The target was a DUF3800 domain-containing protein from Mycoplasmatota, and the sequence used may represent one domain of it.

Target sequence: MKNIDKKDKEQVIRFYFDDAGVFNKNSNDNVFVYAGFYFLDDSDLLKTHNKFLYMENKLRKSFYIYKNLKELKASKIKFEHKEKIFNIVDSSSVILVATFIKDINTQILEEKSSIGRFKDFMIKRLIRTTLEKLVIENKLDINKKLNIRLNLDQQTTKSNGYYSLEKLIAEDLKGTSNPEYNDTLFFDVDINLKYWNSAFKPIIRASDLIANLSYNYLNYLQKTKINNILNQTYNLIFVPQNQIKKIKNITHY

The site combined helical surfaces with neighboring loops and was engaged by a 67-residue minibinder. All effects on binding described here were predicted from computed structures, and none was measured.

Starting binder sequence: MTYAELLREIRRKARRQLRRLGVYPKNFRFKIELKGENEEYAVWHAHVILENGDQYDFLLRIRKHPS

A model of the two together, with the target as the first chain:
């Protein structure tokens, strides 16, 4: 018989993200990606953490090019080895958002503050769509308080203004930032954002790897690989708009 | 709010969500499930099925009518 007091009713979801690609007004990149994980259960987080560390250690032991690197950044890992690591981690916790830079209003690309706000919008949309899917699947209860623990690489996301990412997400989920309250998803939400040095956080390094890998598939329009990550990952979205049309165009070529 | 009124409002909001996706069906079926509520609002999952078999899932907020 489970404990009738239900004191374990706190809902916690952990998000881990890193990015790949670069915005600037003369960008050579075709896409920008945030990628990483969600976890409802700390045992799933621990399992993913341990699988990633196991693969990192295996690479260091097997290849002298990795043996003495201070940090195994995705940019320093051979592509085939990145794919091997991705296949080992539990893709059912993997989530991503991407944008094709040509689809972004050019005025946004002219200022760092506008770029920062668009990056925040990408994270907000990924979190919201992931939470919607979890609610539909009965894995989250909108009647209960939701505690969101958001974790980012300290070098990939810097606040450039006074509009905090925590506030942006909270107001979106509560429906208080919109002119219409019809968009409320959770009635009671709390968000804690932390930044990490990836050298000390394996899940952030895993997020870096997934972002880098996904960036390469999307940037070079590798259709078979894109279709595979669409089917394997928990949630993959494109912004700014028309997710169905964008997905069809990519997968049909 | 009556059940008939609820279904009309669900259909209206589901059609709006489909239009935001570029989808303009004349008719569609749906199944609903209550996901949560407070004194003012209820949030419904609407599983939408088009005539061509395409399926969509929406979370729709419905304002309760005070009596």
């Amino acid at each position: 018989m489970k404990n009738i007091d239900k004191k374990d009713k706190e809902q916690v979801i952990r998000f881990y993200f890193d990015d790949a690609g670069v915005f600037n007004k003369n960008s050579n990149d075709n896409v920008f990606v945030y990628a990483g994980f969600y976890f409802l259960d700390d045992s799933d987080l621990l399992k993913t953490h341990n699988k990633f560390l196991y693969m990192e250690n295996k690479l260091r032991k097997s290849f002298y090019i990795y043996k003495n690197l201070k940090e195994l950044k995705a940019s320093k890992i051979k592509f085939e080895h990145k794919e091997k690591i991705f296949n080992i981690v539990d893709s059912s916790s993997v989530i991503l958002v991407a944008t094709f830079i040509k689809d972004i209003n050019t005025q946004i690309l002219e200022e760092k503050s506008s770029i920062g706000r668009f990056k925040d919008f990408m994270i907000k949309r990924l979190i919201r769509t992931t939470l919607e899917k979890l609610v539909i699947e009965n894995k989250l209860d909108i009647n209960k308080k939701l505690n969101i623990r958001l974790n980012l690489d300290q070098q990939t996301t810097k606040s450039n203004g006074y509009y905090s990412l925590e506030k942006l997400i909270a107001e979106d989920l509560k429906g208080t930032s919109n002119p219409e309250y019809n968009d409320t998803l959770f009635f009671d939400v709390d968000i804690n954002l932390k930044y990490w040095n990836s050298a000390f956080k394996p899940i952030i390094r895993a997020s870096d790897l997934i972002a880098n890998l996904s960036y390469n598939y999307l940037n070079y329009l590798q259709k078979t690989k894109i279709n595979n990550i669409l089917n394997q990952t928990y949630n993959l979205i494109f912004v700014p708009q028309n997710q169905i049309k964008k997905i069809k165009n990519i997968t049909h070529y | 709010m009556t059940y008939a009124e609820l279904l009309r409002e669900i259909r209206r909001k589901a059609r709006r969500q489909l239009r935001r996706l570029g989808v303009y069906p004349k008719n569609f079926r749906f199944k609903i499930e209550l996901k949560g509520e407070n004194e003012e609002y209820a949030v419904w999952h609407a599983h939408v099925i088009l005539e061509n078999g395409d399926q969509y899932d929406f979370l729709l907020r419905i304002r309760k009518h005070p009596s």

In the starting model, the binder's strands brought K35, H45 and L59 against the target helix bearing E132, V135 and I136. Binder E37 and V43 met target N143 and I142, while N38 and R61 reached the target loop spanning Y181 to F187. Binder L21 and Y56 rested against target I244. This design was the first baseline, the running best from which each variant was made and against which it was judged.

The first variant, P66K, changed a binder loop residue that had no lasting contact with the target. Predicted affinity was essentially unchanged, and the baseline was kept. The lysine found no steady partner either, consistent with a position outside the interface.

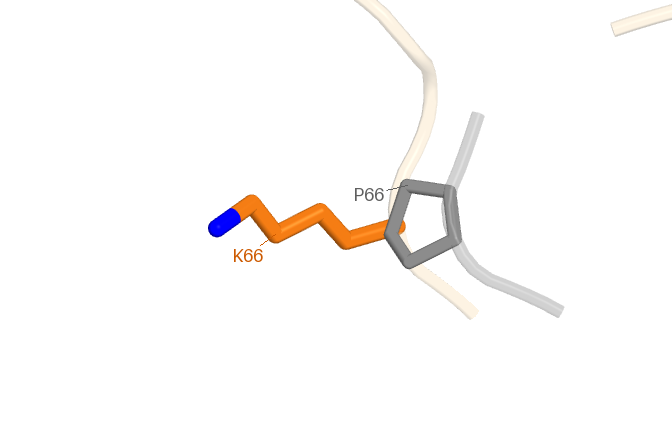
P66K is shown with the old side chain in gray and the new in orange; target residues, blue in close-ups, are too distant to be drawn here. The close-ups each come from a single predicted structure, whose polar contacts are dashed; a bond that most other predictions lack is treated as absent in the text.

Y41I replaced a tyrosine on the binder's second strand that only grazed target Y181 and F187. The change was expected to enhance affinity and was carried forward. In a shifted pose, I41 packed against target N182, T184 and F187, and binder R61 gained a hydrogen bond to the T184 backbone. The compact, branched side chain may have fitted this loop more closely in that setting.

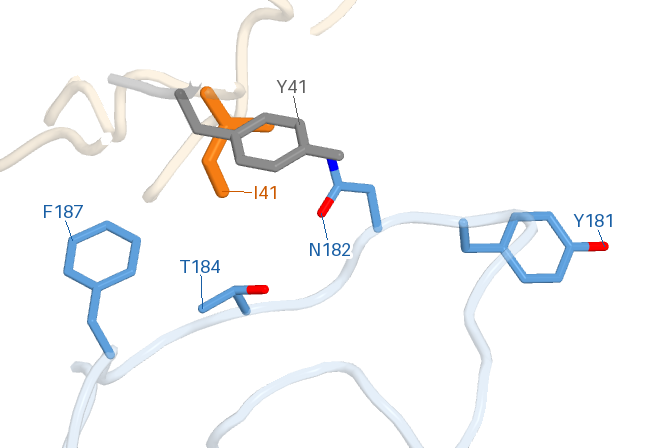
Y41I is shown with target Y181, N182, T184 and F187.

E33V+I41Y altered a first-strand glutamate that brushed target N138, along with the isoleucine lying against target N182, T184 and F187. The pair was expected to reduce affinity and was dropped. The pose moved, V33 made no steady contact, and Y41 only skimmed F187. Looser packing on the loop was a plausible cause, although E33V could also have contributed.

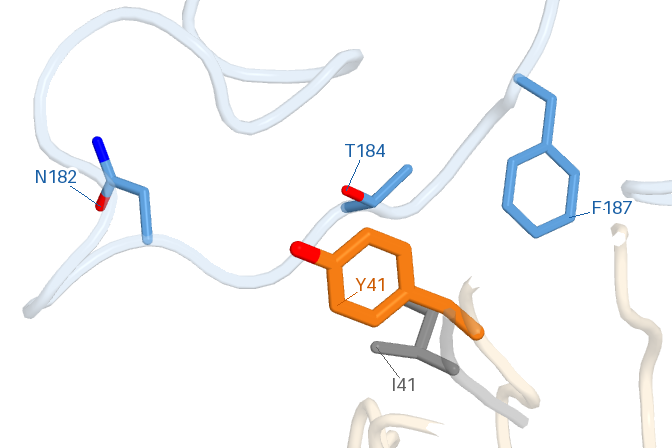
I41Y is shown beside target N182, T184 and F187.

Q17N+L59F changed a glutamine on the binder's helix that lacked a steady partner, and a third-strand leucine that touched target E132, V135 and I136. This variant was expected to enhance affinity and became the baseline. As the pose adjusted, F59 kept the leucine's contacts and also reached target L185, while N17 hydrogen-bonded to target D183. Binder R16 formed a salt bridge with D183, and R20 settled against target Y181. Both fuller hydrophobic packing and the new polar contacts may have helped, but this comparison could not separate them.

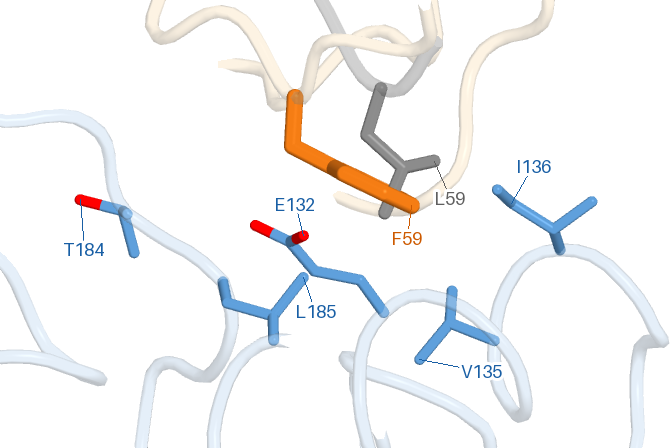
L59F is shown among target E132, V135, I136, T184 and L185.

F59Y added a hydroxyl to the ring that sat against target E132, V135, I136 and L185. It was expected to reduce affinity sharply and was rejected. No reliable binding pose emerged, so new contacts could not be assigned. The hydroxyl may have crowded this largely nonpolar patch or been buried without a hydrogen-bonding partner.

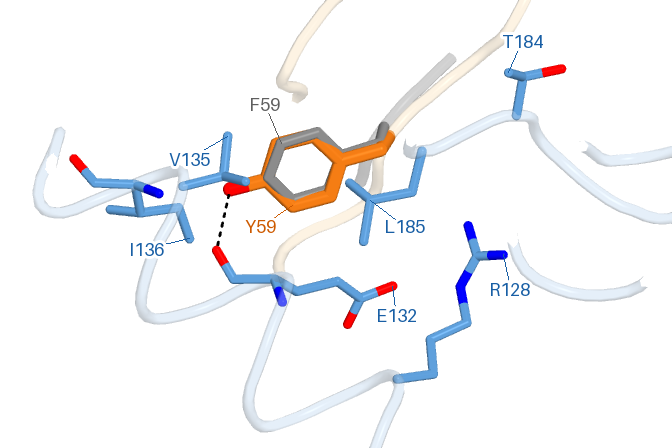
F59Y is shown with target R128, E132, V135, I136 and L185.

F59R+L60Y replaced the same phenylalanine and the adjacent leucine, which lightly touched target D183. A large reduction in affinity was expected, and the baseline stood. The binder could not be placed with confidence. A charged group would probably be poorly accommodated beside target V135, I136 and L185, but the effect of the arginine was not separated from that of the tyrosine.

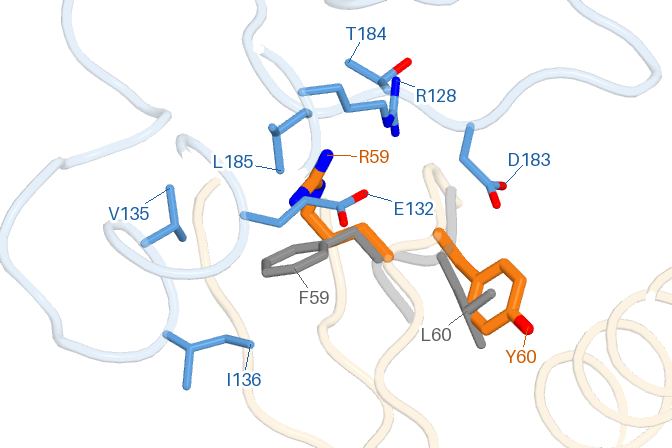
F59R+L60Y is laid onto the earlier design's pose, near target E132, V135, I136, D183 and L185.

F59L restored leucine in place of the ring that spanned the target helix and L185, leaving binder N17 in place. The reversion was expected to reduce affinity and was not retained. Leucine still contacted target E132, V135 and I136 but fell short of L185, and in the shifted pose binder R16 and R20 lost their contacts with target D183 and Y181. This single change supported a contribution from F59 itself, probably through its greater reach.

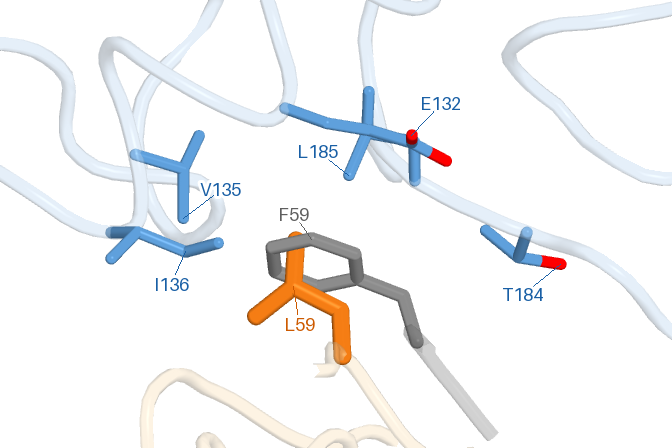
F59L is shown with target E132, V135, I136, T184 and L185.

F59K exchanged the phenylalanine on target E132, V135, I136 and L185 for a flexible, positively charged side chain. It was expected to reduce affinity greatly, so F59 stayed. The prediction gave no dependable pose. Any attraction to E132 was presumably too small to offset losing the ring and bringing a charge to a nonpolar surface.

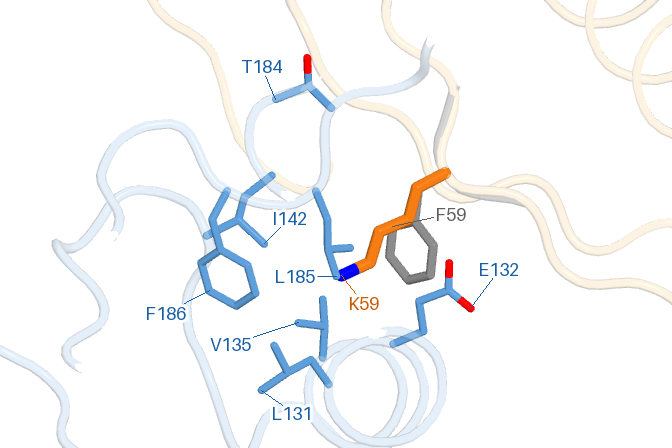
F59K is laid onto the earlier design's pose, with target L131, E132, V135, L185 and F186 among the residues drawn.

I41Y+W44Y changed two second-strand residues, of which I41 lay against target T184 and F187 and W44 had no steady target contact. Together they were expected to enhance affinity, and both entered the baseline. Y41 packed against F187, whereas Y44 remained without a partner. Elsewhere, binder D54 and Y56 came to rest on target I244, and D54 formed a salt bridge with target K248. These gains suggested an indirect benefit that the local contacts did not explain. Neither change could be credited alone, and the earlier advantage of isoleucine suggested that the preference at position 41 depended on context or was outweighed by W44Y.

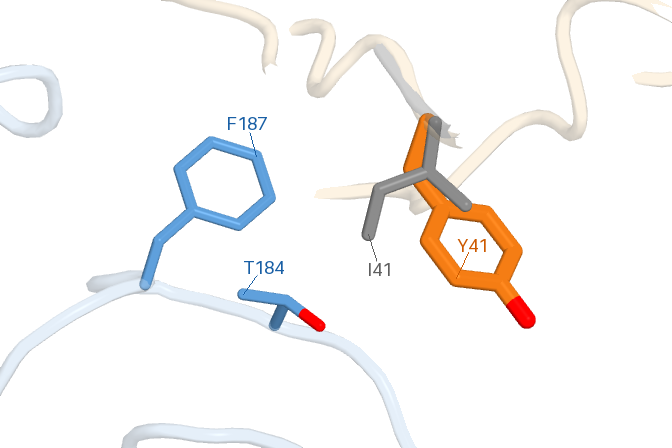
I41Y is shown next to target T184 and F187.

K35E reversed the charge of a first-strand lysine that lay along target V135 and I142 and hydrogen-bonded to N138 and the V135 backbone. Affinity was expected to fall steeply, and the change was discarded. No trustworthy pose was obtained. Glutamate is shorter than lysine and cannot ordinarily donate a hydrogen bond to a backbone carbonyl, so it probably could not engage the end of the target helix in the same way.

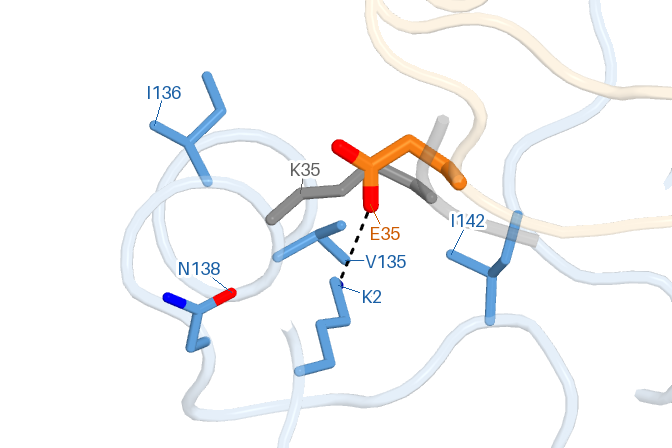
K35E is shown with target K2, V135, I136, N138 and I142.

R20I+V43Q replaced the helix arginine that leaned on target Y181 and a second-strand valine nestled among target I142, T184 and F187. The combination was expected to reduce affinity substantially and was set aside. I20 had no steady contact, and Q43 hydrogen-bonded to the T184 backbone but no longer packed on F187. Binder N17 also lost its bond to target D183, and D54 left target I244 and K248. The new hydrogen bond apparently did not compensate, though either change could have driven the loss.

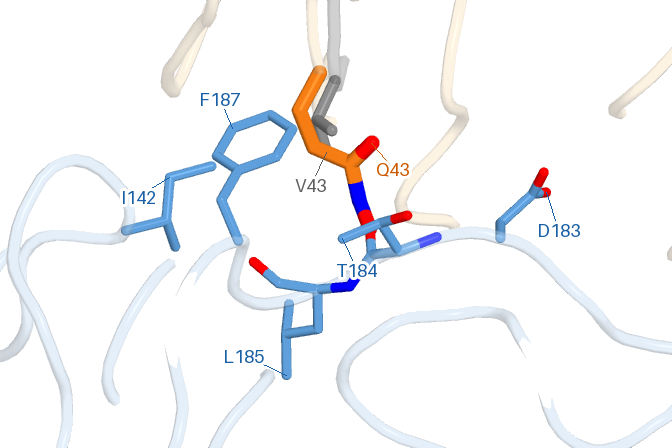
V43Q is shown among target I142, D183, T184, L185 and F187.

Y56W+L60R altered the third strand, where Y56 hydrogen-bonded to target N242 and touched I244, and L60 made only glancing contact with target D183. The variant was expected to reduce affinity, leaving the baseline in place. W56 held no steady contact, while binder R60, R61 and M1 engaged target N182, and R16 and N17 lost their polar links to D183. The contacts gained were seemingly worth less than those surrendered, but the share of each change was unresolved.

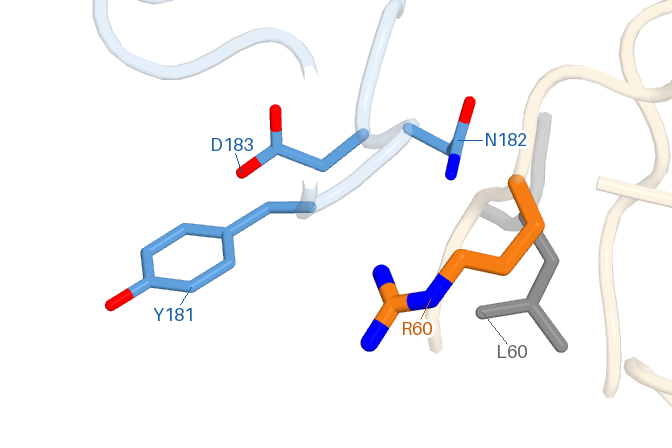
L60R is shown beside target Y181, N182 and D183.

R20E put an acidic residue in place of the arginine resting on target Y181. A reduction in affinity was expected, and R20 was retained. E20 still packed against Y181 and even hydrogen-bonded to it, but binder D54 and Y56 separated from target I244, and the salt bridge to target K248 disappeared. A local gain may thus have come at the expense of another part of the interface.

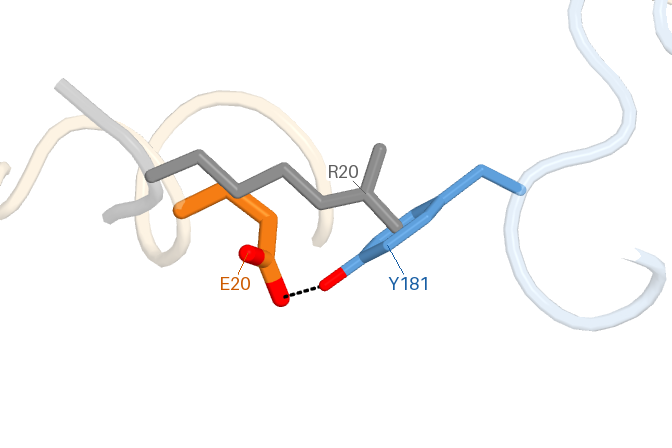
R20E is shown with target Y181.

E37P changed a first-strand residue whose backbone hydrogen-bonded to target N143. It was expected to reduce affinity markedly and was not adopted. Proline made only marginal contact with N143, and the contacts with target I244 and K248 were again lost. Because proline lacks an amide hydrogen and restricts the main chain, it probably disrupted the backbone bond and the strand geometry around it.

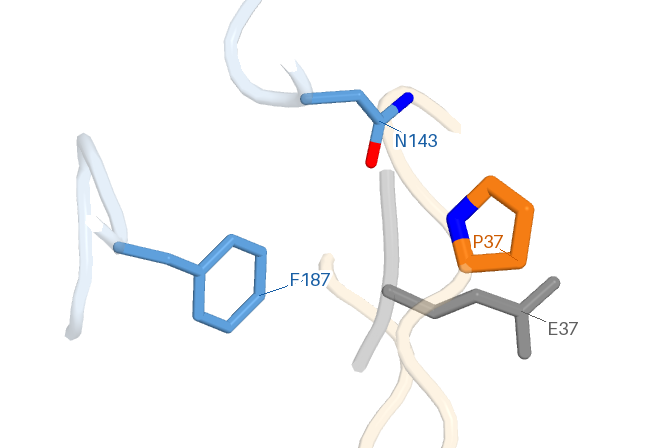
E37P is shown near target N143 and F187.

K35N+L60H shortened the side chain that engaged target V135, N138 and I142 and replaced the leucine at the edge of target D183. The pair was expected to reduce affinity severely, and neither change was kept. H60 hydrogen-bonded to D183, but N35 retained only the contact with I142, and binder D54 and Y56 withdrew from target I244. Together with K35E, this pointed to loss of the lysine's reach and hydrogen bonds as a likely cause, without excluding an effect of the histidine.

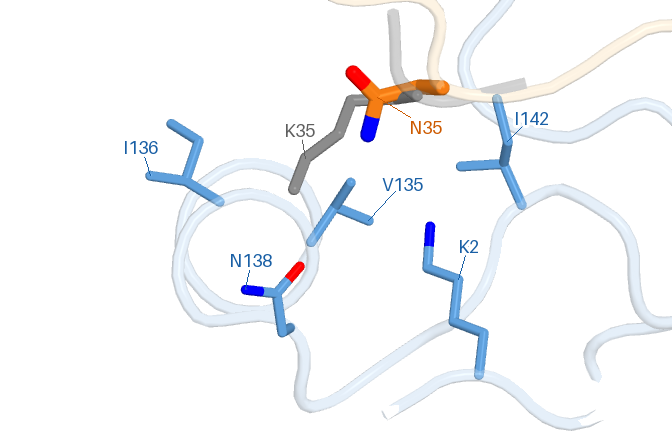
K35N is shown with target K2, V135, I136, N138 and I142.

E37S+F59L changed the residue whose backbone bonded to target N143 and the ring that contacted target E132, V135, I136 and L185. Affinity was expected to drop considerably, and the baseline was unchanged. Serine preserved the backbone bond, but leucine again missed L185, and binder N17, V43 and D54 lost contacts with target D183, F187 and I244, respectively. The predicted penalty exceeded that of F59L alone, which could reflect either E37S or the different baseline.

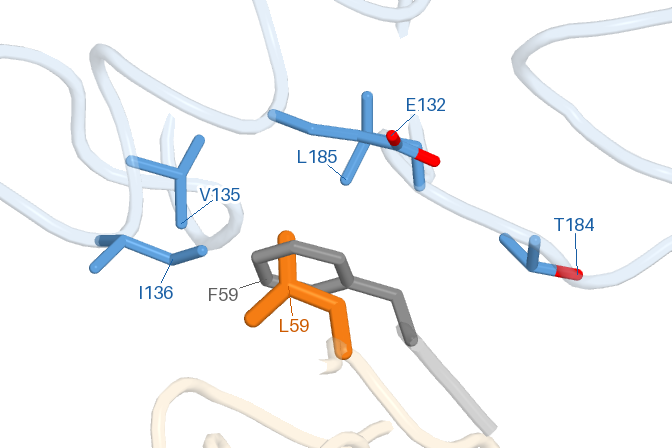
F59L is shown amid target E132, V135, I136, T184 and L185.

The best design overall was Q17N+W44Y+L59F, with position 41 returned to its original tyrosine. It was expected to have much higher affinity than the starting binder, and its interface was predicted with confidence.

Final binder sequence: MTYAELLREIRRKARRNLRRLGVYPKNFRFKIELKGENEEYAVYHAHVILENGDQYDFFLRIRKHPS

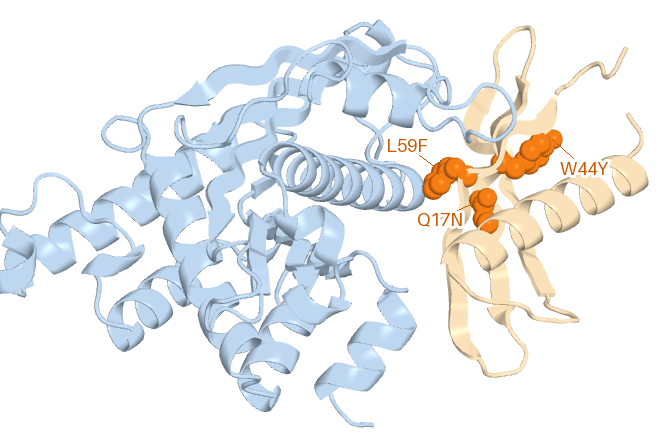
The whole final complex is shown with the target in pale blue, the binder in pale orange and the side chains that differ from the start as orange spheres.

For this target, the predictions favored a nonpolar aromatic ring at binder position 59, bridging target V135 and I136 to L185, and a long hydrogen-bond donor, lysine, at position 35 for target N138 and the V135 backbone. They also favored a backbone at position 37 able to bond to target N143. The target's Y181 to F187 loop was best served in these models by arginine at position 20, accompanied by R16 and N17 facing D183 and by V43 and Y41 against F187. Binder D54 and Y56 extended the interface to target N242, I244 and K248, and losing contacts there repeatedly accompanied lower predicted affinity.

The predictions disfavored leucine at position 59 and, more strongly, a hydroxylated or charged side chain there, as well as glutamate at 20 or 35 and proline at 37. Asparagine at 35, glutamine at 43 and tryptophan at 56 also appeared unfavorable, although each was examined only alongside another change. Keeping contact across the whole site was generally favored over adding a local hydrogen bond at the cost of existing packing.